Designing a nanobody against a MarR family regulator

The surface this nanobody covers is mostly helical, with a short stretch of loop, and it mixes hydrophobic side chains with polar and charged ones. It belongs to a putative MarR family transcriptional regulator from Eubacteriales.

Target sequence: MNCTSGFKIALLIKEINSKINYKVTEELKNIGLTVPQITAIKFIAHRKKVTVSELSEEMSVTKATVSGILNRLENMNIIKRIRSNEDKRIVYIVFSDEGLSLAKDIKHIMNNCFENIFSNVSKEDLISIDNHLSSLLKVVEKHL

Starting nanobody (VHH): EVQLVESGGGLVQAGGSLRLSCVASGITKEMKPMAWYRQPPGNERDWVATILSRHRIYADSVKGRFTVSRDNAKNTLYLQMNSLEPEDTATYYCWDIGNHIWGQGTLVTVSS

In silico complex, binder last:
Amino acid sequence: MNCTSGFKIALLIKEINSKINYKVTEELKNIGLTVPQITAIKFIAHRKKVTVSELSEEMSVTKATVSGILNRLENMNIIKRIRSNEDKRIVYIVFSDEGLSLAKDIKHIMNNCFENIFSNVSKEDLISIDNHLSSLLKVVEKHL
Amino acid sequence: EVQLVESGGGLVQAGGSLRLSCVASGITKEMKPMAWYRQPPGNERDWVATILSRHRIYADSVKGRFTVSRDNAKNTLYLQMNSLEPEDTATYYCWDIGNHIWGQGTLVTVSS
Repeated sequence: MNCTSGFKIALLIKEINSKINYKVTEELKNIGLTVPQITAIKFIAHRKKVTVSELSEEMSVTKATVSGILNRLENMNIIKRIRSNEDKRIVYIVFSDEGLSLAKDIKHIMNNCFENIFSNVSKEDLISIDNHLSSLLKVVEKHL
Repeated sequence: EVQLVESGGGLVQAGGSLRLSCVASGITKEMKPMAWYRQPPGNERDWVATILSRHRIYADSVKGRFTVSRDNAKNTLYLQMNSLEPEDTATYYCWDIGNHIWGQGTLVTVSS
């Protein structure tokens, strides 16, 4: 008799993600950045350059809200605006040099946070978890 | 083992200035992710300022009046507090973000 189901696995993934996101949010509050600011920084880090429209879609907020977030980030010297040479109507948001340094600082803080969370887990157990989660990801990807 | 010791607190008149110090002992030359917090009497700890590799971030209530800095040769974090107001009265703590370590705090009292 097997008590484990695919639905139970999906619920566990959702709960783990929720608790990890809560922990990340708490750590980011400790550095004094707002959640919308961090979210924008994450998208810029991933995409290298973005438009206001792309950020509005990714963040599910209005362009006016995105513009306000970006104005604060620009005043902090985290981002800068550059105009496309190919289409002067397009303005890209990119990291400044200071913004790249901030993204590295955030990554360092988060790496230390997760090292603390897993500090009492053996290396063997971490490898096992990694292998099973990687396999699970491949299973899910086959059905997309 | 990292230990943090704050100093420089005391009684000051409104409009005055103080400089707090936080000395780190026992560890790493990188004091990049450090913060100042304060706990007003009878209240929870509030974030004041954060110092990162190239950024200094301040709470709106202290922006323009407080400056965070550090001297890596001395393993010391500073908080320069200017134009102090009675609302700035609190115990001030330094926080090592990376190691999750608090100092013991230093009391600042701003009288009217």

Residues are numbered sequentially along each chain, without an antibody numbering scheme. Every structure here is a model, and every verdict on binding is a prediction from the modelled interface, with nothing measured.

At the start, the binder's framework residues Tyr37 and Trp47 meet the target's Asn30, Ile31 and Gly32. CDR2 reaches from the target's Ile31 to Met76 and Ile78, and along the helix bearing Glu98, Ser101 and Asp105. CDR1 and CDR3 both touch the target's Ile109. Each candidate is made from the best design so far, called the parent sequence, and compared with it.

1. In CDR2, the binder's Ser53 hydrogen bonds to the target's Asp105 through both its backbone and its side chain. What happens with S53P? Prediction: The mutation is predicted to be deleterious, and the starting design remains the parent sequence. The candidate has no reliable modelled pose. Proline has neither a backbone NH nor a hydroxyl, so the likely cause is that it cannot donate a hydrogen bond to the aspartate.

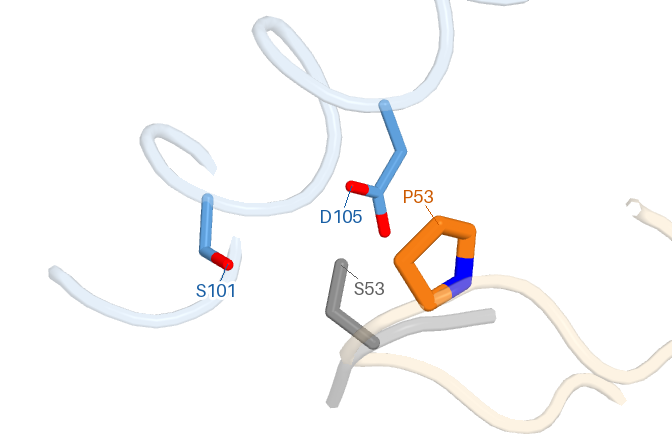
S53P is shown near the target's Ser101 and Asp105, with the old side chain gray, the new one orange and target residues blue, as in all the close-ups. Each close-up shows one of several predicted models, with close polar atoms joined by dashes; the description keeps to bonds found in a majority of the models.

2. The binder's His55, also in CDR2, rests against the target's Ile78 and Glu98. How does H55E fare? Prediction: The modelled interface deteriorates sharply, and the mutation is dropped. No dependable pose emerges, so the explanation is an inference: a carboxylate here would face the like charge of Glu98 and gain little from a hydrophobic neighbor such as Ile78.

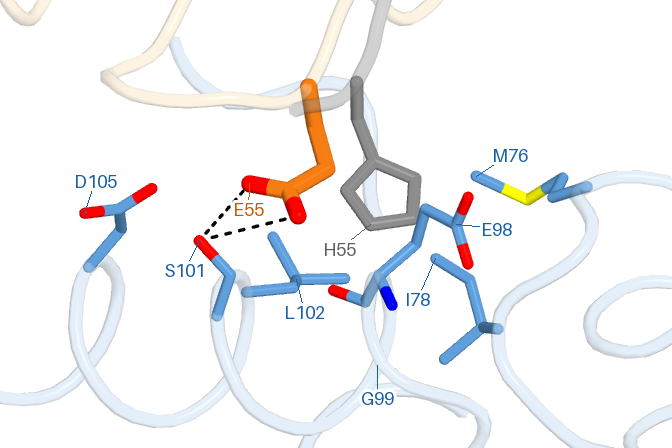
H55E is shown with nearby target residues, including Ile78, Glu98 and Leu102.

3. The same histidine, lying on the target's Ile78 and Glu98, can be exchanged for a small, rigid ring. What does H55P do? Prediction: This candidate scores above the parent sequence and replaces it. Pro55 settles against the target's Ser101 and Leu102. Elsewhere, the binder's Leu52 gains contact with Ile31, its Lys63 hydrogen bonds to the backbone of Asn75, and its Ile97 trades Ile109 for Asn30. Proline probably suits the site because it offers uncharged packing surface and may steady the CDR2 turn.

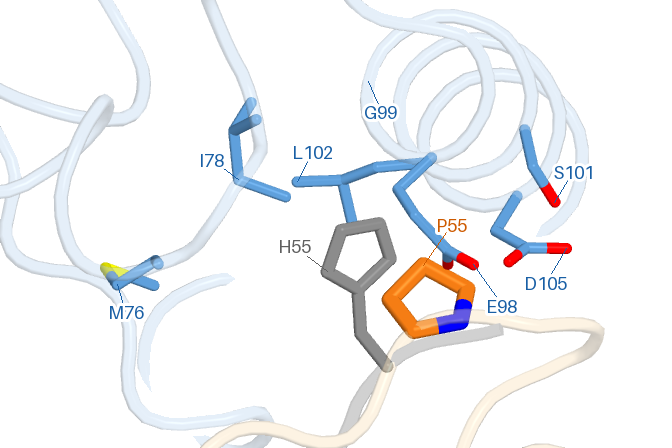
H55P is shown with nearby target residues, including Ile78, Glu98, Ser101 and Leu102.

4. The binder's Leu52, in CDR2, now lies against the target's Ile31 and Asp105. What comes of the aromatic substitution L52F? Prediction: The mutation is predicted to be neutral, so leucine stays. Phe52 keeps both contacts and adds Leu102, while the binder's Pro55 reaches Ile78 and its Ile57 reaches Gly32. However, three binder contacts disappear: Trp47 with Ile31, Ile97 with Asn30, and a hydrogen bond from Ser53 to Ser101. The ring seems to fit, with gains and losses roughly cancelling.

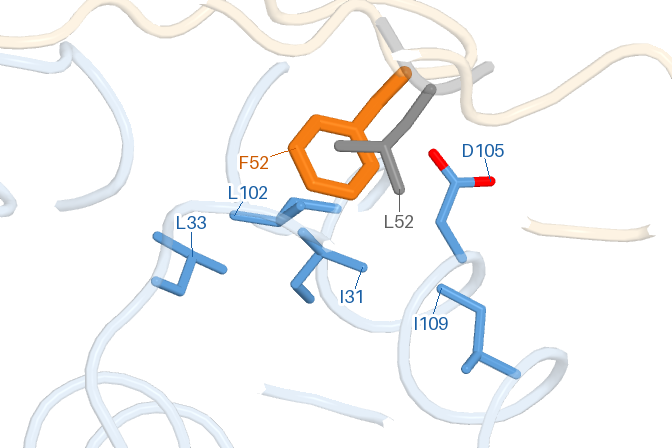
L52F is shown among the target's Ile31, Leu33, Leu102, Asp105 and Ile109.

5. Besides Leu52 on the target's Ile31 and Asp105, CDR2 supplies Arg54, which forms a salt bridge with Glu98 and leans on Ser101. What is the effect of L52I/R54H? Prediction: The pair is predicted to be very harmful and is not kept. The model finds no convincing pose. Isoleucine moves the side-chain branch next to the backbone, and histidine is shorter than arginine and mostly uncharged. Either could matter, and this candidate cannot separate them.

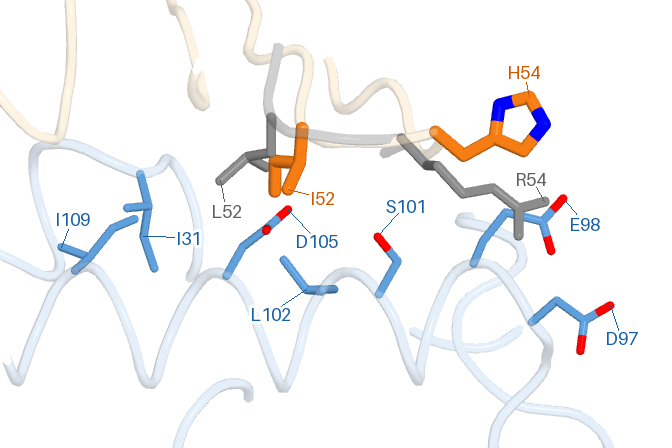
L52I/R54H is shown with target residues including Ile31, Glu98, Ser101 and Asp105.

6. The binder's Thr50, in CDR2, touches the target's Ile31 and hydrogen bonds to its backbone, while Pro55 sits on Ser101 and Leu102. How does the interface respond to T50W/P55D? Prediction: The candidate scores far below the parent sequence and is set aside, with no trustworthy pose. Tryptophan may be too bulky for the threonine's place, and aspartate brings negative charge near the target's Glu98, as H55E does. Neither mutation can be blamed individually.

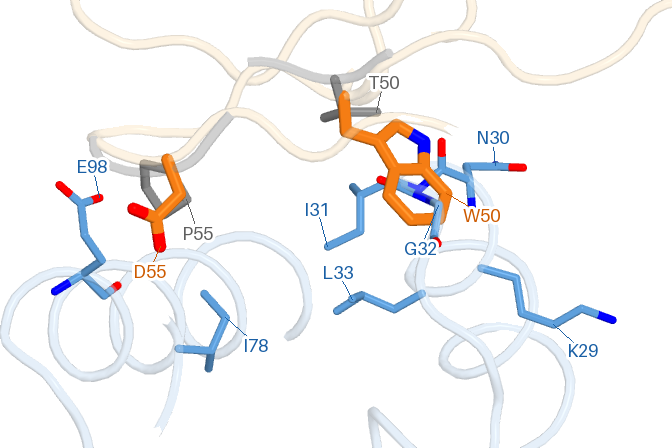
T50W/P55D is laid onto the parent's pose, with target residues including Asn30, Ile31, Ile78 and Glu98.

7. Toward the end of CDR2, the binder's Ile57 contacts the target's Leu33 and Met76. What follows from I57K? Prediction: A strongly deleterious effect is predicted, and the parent sequence stands. The candidate cannot be placed on the target with confidence. Both of the isoleucine's partners are hydrophobic, so lysine would probably have to bury its charge with nothing to balance it.

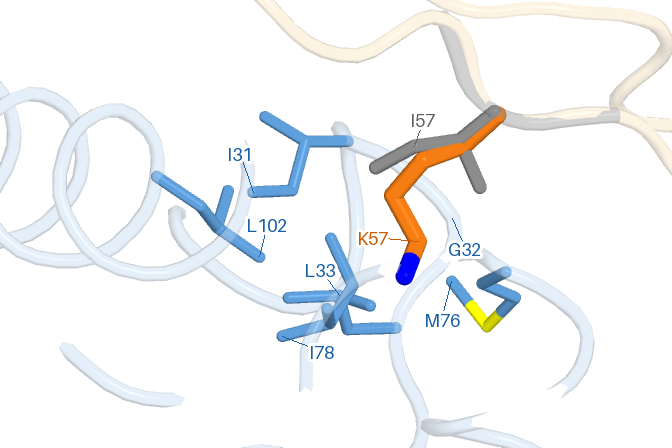
I57K is laid onto the parent's pose, near target residues including Leu33, Met76 and Leu102.

8. Ile57 can also be swapped for its isomer, presenting a different shape to the target's Leu33 and Met76. Where does I57L lead? Prediction: The modelled interface improves, and I57L joins H55P in the parent sequence. Leu57 keeps the contact with Leu33 but loses Met76, and the binder's Ile97 leaves Asn30. The contacts do not explain the gain, though leucine may simply sit more comfortably on this hydrophobic patch.

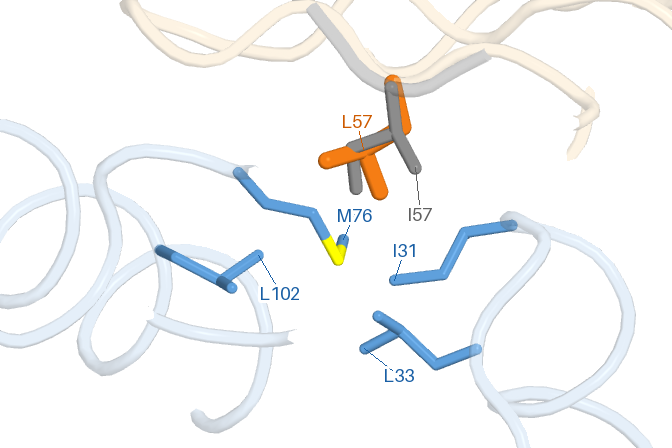
I57L is shown with the target's Ile31, Leu33, Met76 and Leu102.

9. In this parent sequence, the binder's Leu52 rests on the target's Asp105. What happens when L52A trims it to a methyl group? Prediction: The mutation is predicted to be very harmful and is discarded. Ala52 only grazes Leu102 and Asp105, although the binder's Ile97 regains Asn30. Alanine likely leaves a gap that leucine or phenylalanine can fill.

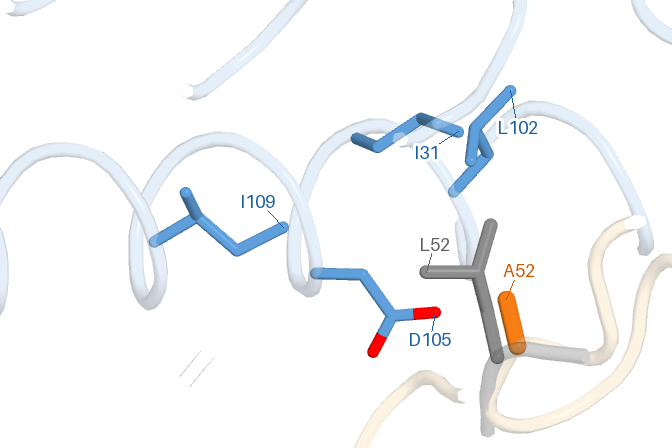
L52A is shown with the target's Ile31, Leu102, Asp105 and Ile109.

10. The next candidate again alters the leucine lying on the target's Asp105, with Arg54 left in place. How does L52I do alone? Prediction: It scores far below the parent sequence, so Leu52 remains. Ile52 still touches Asp105 and the binder's Ile97 picks up Asn30, so the contacts give no clear reason. Branching next to the backbone may fit poorly here, since leucine and phenylalanine both branch farther out. This mutation could have been enough to account for the result of candidate 5.

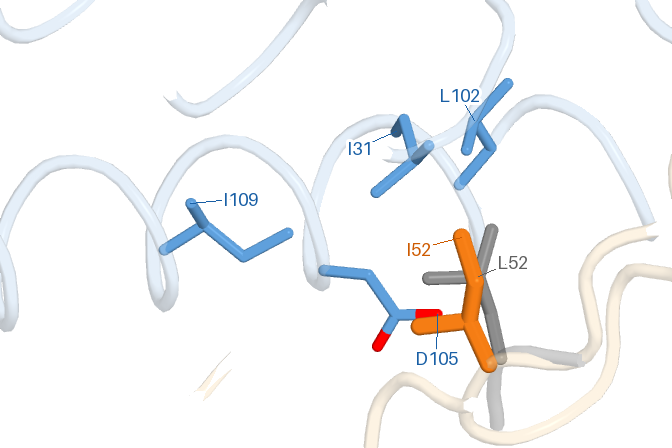
L52I is shown with the target's Ile31, Leu102, Asp105 and Ile109.

11. The binder's Pro55 lies against the target's Ser101 and Leu102, while Gly98 in CDR3 hardly reaches the target's Asn116. What is the net effect of P55G/G98L? Prediction: The modelled interface deteriorates, and the pair is not adopted. Gly55 makes no consistent contact with the target. Leu98 nestles against Ile109 and Asn112, and its backbone hydrogen bonds to Asn112. Losing the proline's packing and rigidity may outweigh these additions, but the two effects are not isolated.

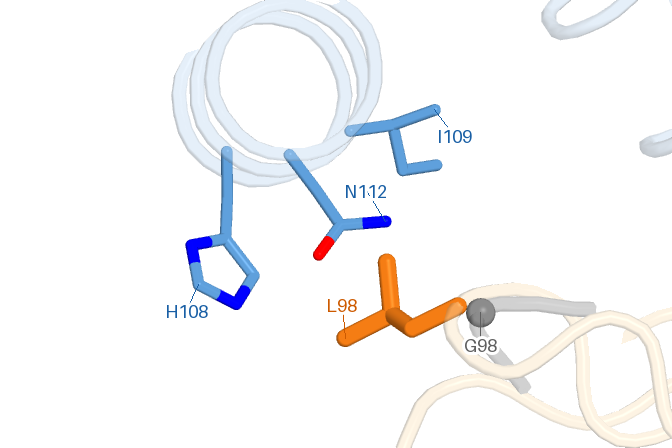
G98L is shown with the target's His108, Ile109 and Asn112.

12. The binder's Ser53 still holds the target's Asp105 by backbone and side-chain hydrogen bonds. What does the much larger side chain of S53Y do? Prediction: The mutation is predicted to be harmless but brings no advantage, so serine is retained. Tyr53 keeps only the backbone bond. Taken with S53P, this suggests that the backbone NH matters more than the serine hydroxyl.

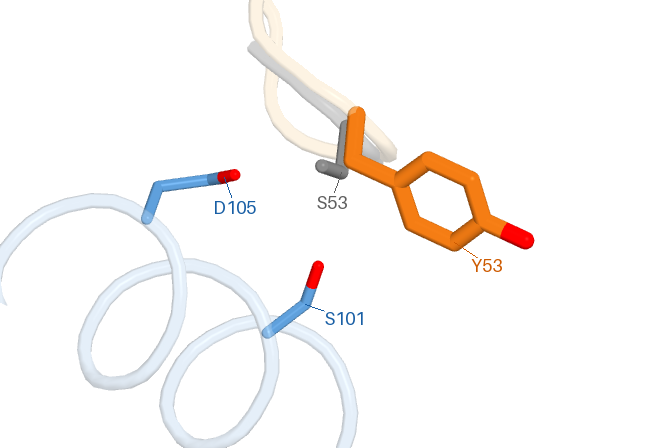
S53Y is shown with the target's Ser101 and Asp105.

13. Next to Ser53 and its bonds to the target's Asp105, the binder's Arg54 pairs with Glu98 and touches Ser101. What results from S53H/R54S? Prediction: The combination is predicted to be deleterious and is left behind. His53 keeps both kinds of hydrogen bond to Asp105 and also packs against it. Ser54 hydrogen bonds to Glu98, but the salt bridge and the Ser101 contact are gone. Those losses are the likelier cause, although neither mutation is tested alone.

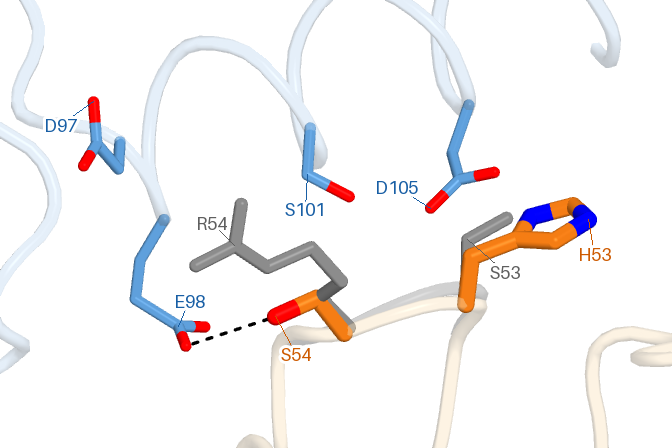
S53H/R54S is shown with the target's Asp97, Glu98, Ser101 and Asp105.

14. In CDR3, the binder's Ile97 touches the target's Ile31, and Gly98 just brushes Asn116. How does I97V/G98L compare with the parent sequence? Prediction: The pair is predicted to be beneficial, and both mutations are carried forward. Val97 contacts Ile31 and Ile109. Leu98 lies against His108, Ile109 and Asn112, with a backbone hydrogen bond to Asn112. The binder's Trp47 also gains a hydrogen bond to the backbone of Ile31. Leucine plausibly covers helix surface that glycine leaves bare, and the smaller valine may make room, but the credit belongs to the pair.

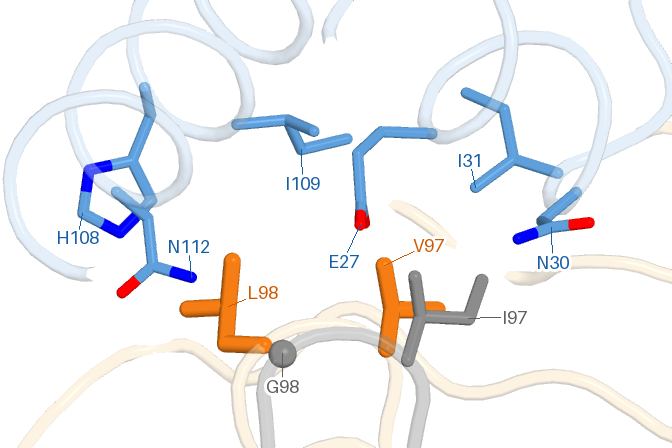
I97V/G98L is shown with target residues including Ile31, His108, Ile109 and Asn112.

15. The binder's Pro33, in CDR1, now makes only glancing contact with the target's Ile109. What changes with P33L? Prediction: The candidate scores about level with the parent sequence, which keeps its proline. Leu33 packs against Asp105 and Ile109, but the binder's Leu52 loses Asp105 and its Trp47 loses the hydrogen bond to Ile31. The new packing appears to replace existing contacts without adding much overall.

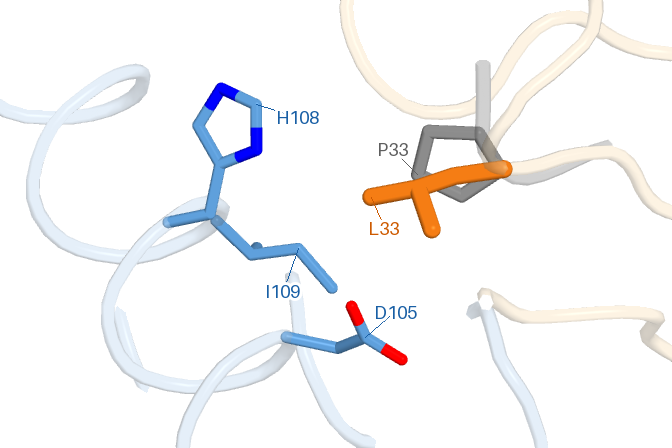
P33L is shown with the target's Asp105, His108 and Ile109.

16. The binder's Arg54 touches the target's Asp97 and Ser101 and forms a salt bridge with Glu98, while His100 in CDR3 hydrogen bonds to the target's Glu27. What does R54K/H100K bring? Prediction: The pair is predicted to be neutral and is not carried forward. Lys54 keeps only the Ser101 contact, whereas Lys100 forms a salt bridge with Glu27. One ion pair may offset the loss of the other, though the separate effects are unknown.

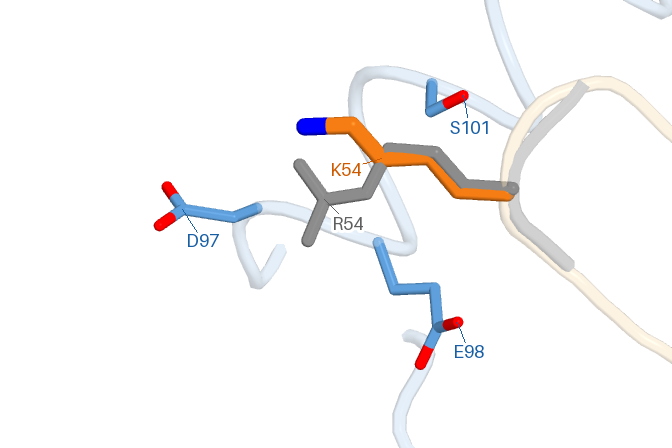
R54K is shown with the target's Asp97, Glu98 and Ser101.

The best design overall is candidate 14, which carries H55P/I57L/I97V/G98L and is predicted to bind far better than the starting nanobody, with a confidently modelled interface.

Final sequence: EVQLVESGGGLVQAGGSLRLSCVASGITKEMKPMAWYRQPPGNERDWVATILSRPRLYADSVKGRFTVSRDNAKNTLYLQMNSLEPEDTATYYCWDVLNHIWGQGTLVTVSS

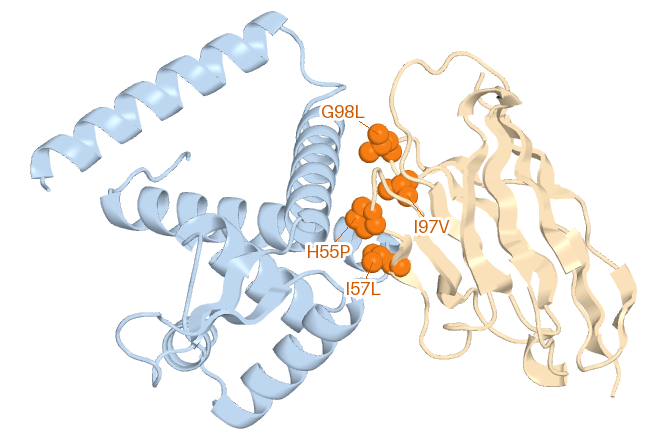
The whole final complex is shown with the target pale blue, the binder pale orange and the side chains that differ from the start as orange spheres.

The predictions favor a binder that covers the target's hydrophobic Ile31, Leu33, Leu102 and Ile109 with well-fitted nonpolar side chains. That means leucine at binder position 52, with phenylalanine about equal, proline at 55, leucine at 57, and the Val97 and Leu98 pair in CDR3.

Around this packing, the favored design keeps a backbone NH at binder position 53 for the target's Asp105, and Arg54 opposite the target's Glu98, although the arginine is never changed alone. The binder's Tyr37, Trp47 and Thr50 hydrogen bond to the target's backbone at Asn30 and Ile31. Binder residues Glu30, Asp60 and His100 meet the target's His108, Arg72 and Glu27, respectively, but their individual worth is untested.

The predictions argue against alanine or isoleucine at binder position 52, proline at 53, glutamate at 55 and lysine at 57. Tryptophan at 50, histidine or serine at 54, and aspartate or glycine at 55 are suspect only as members of unfavorable pairs. A larger side chain at 33 or 53 brings no predicted gain by itself.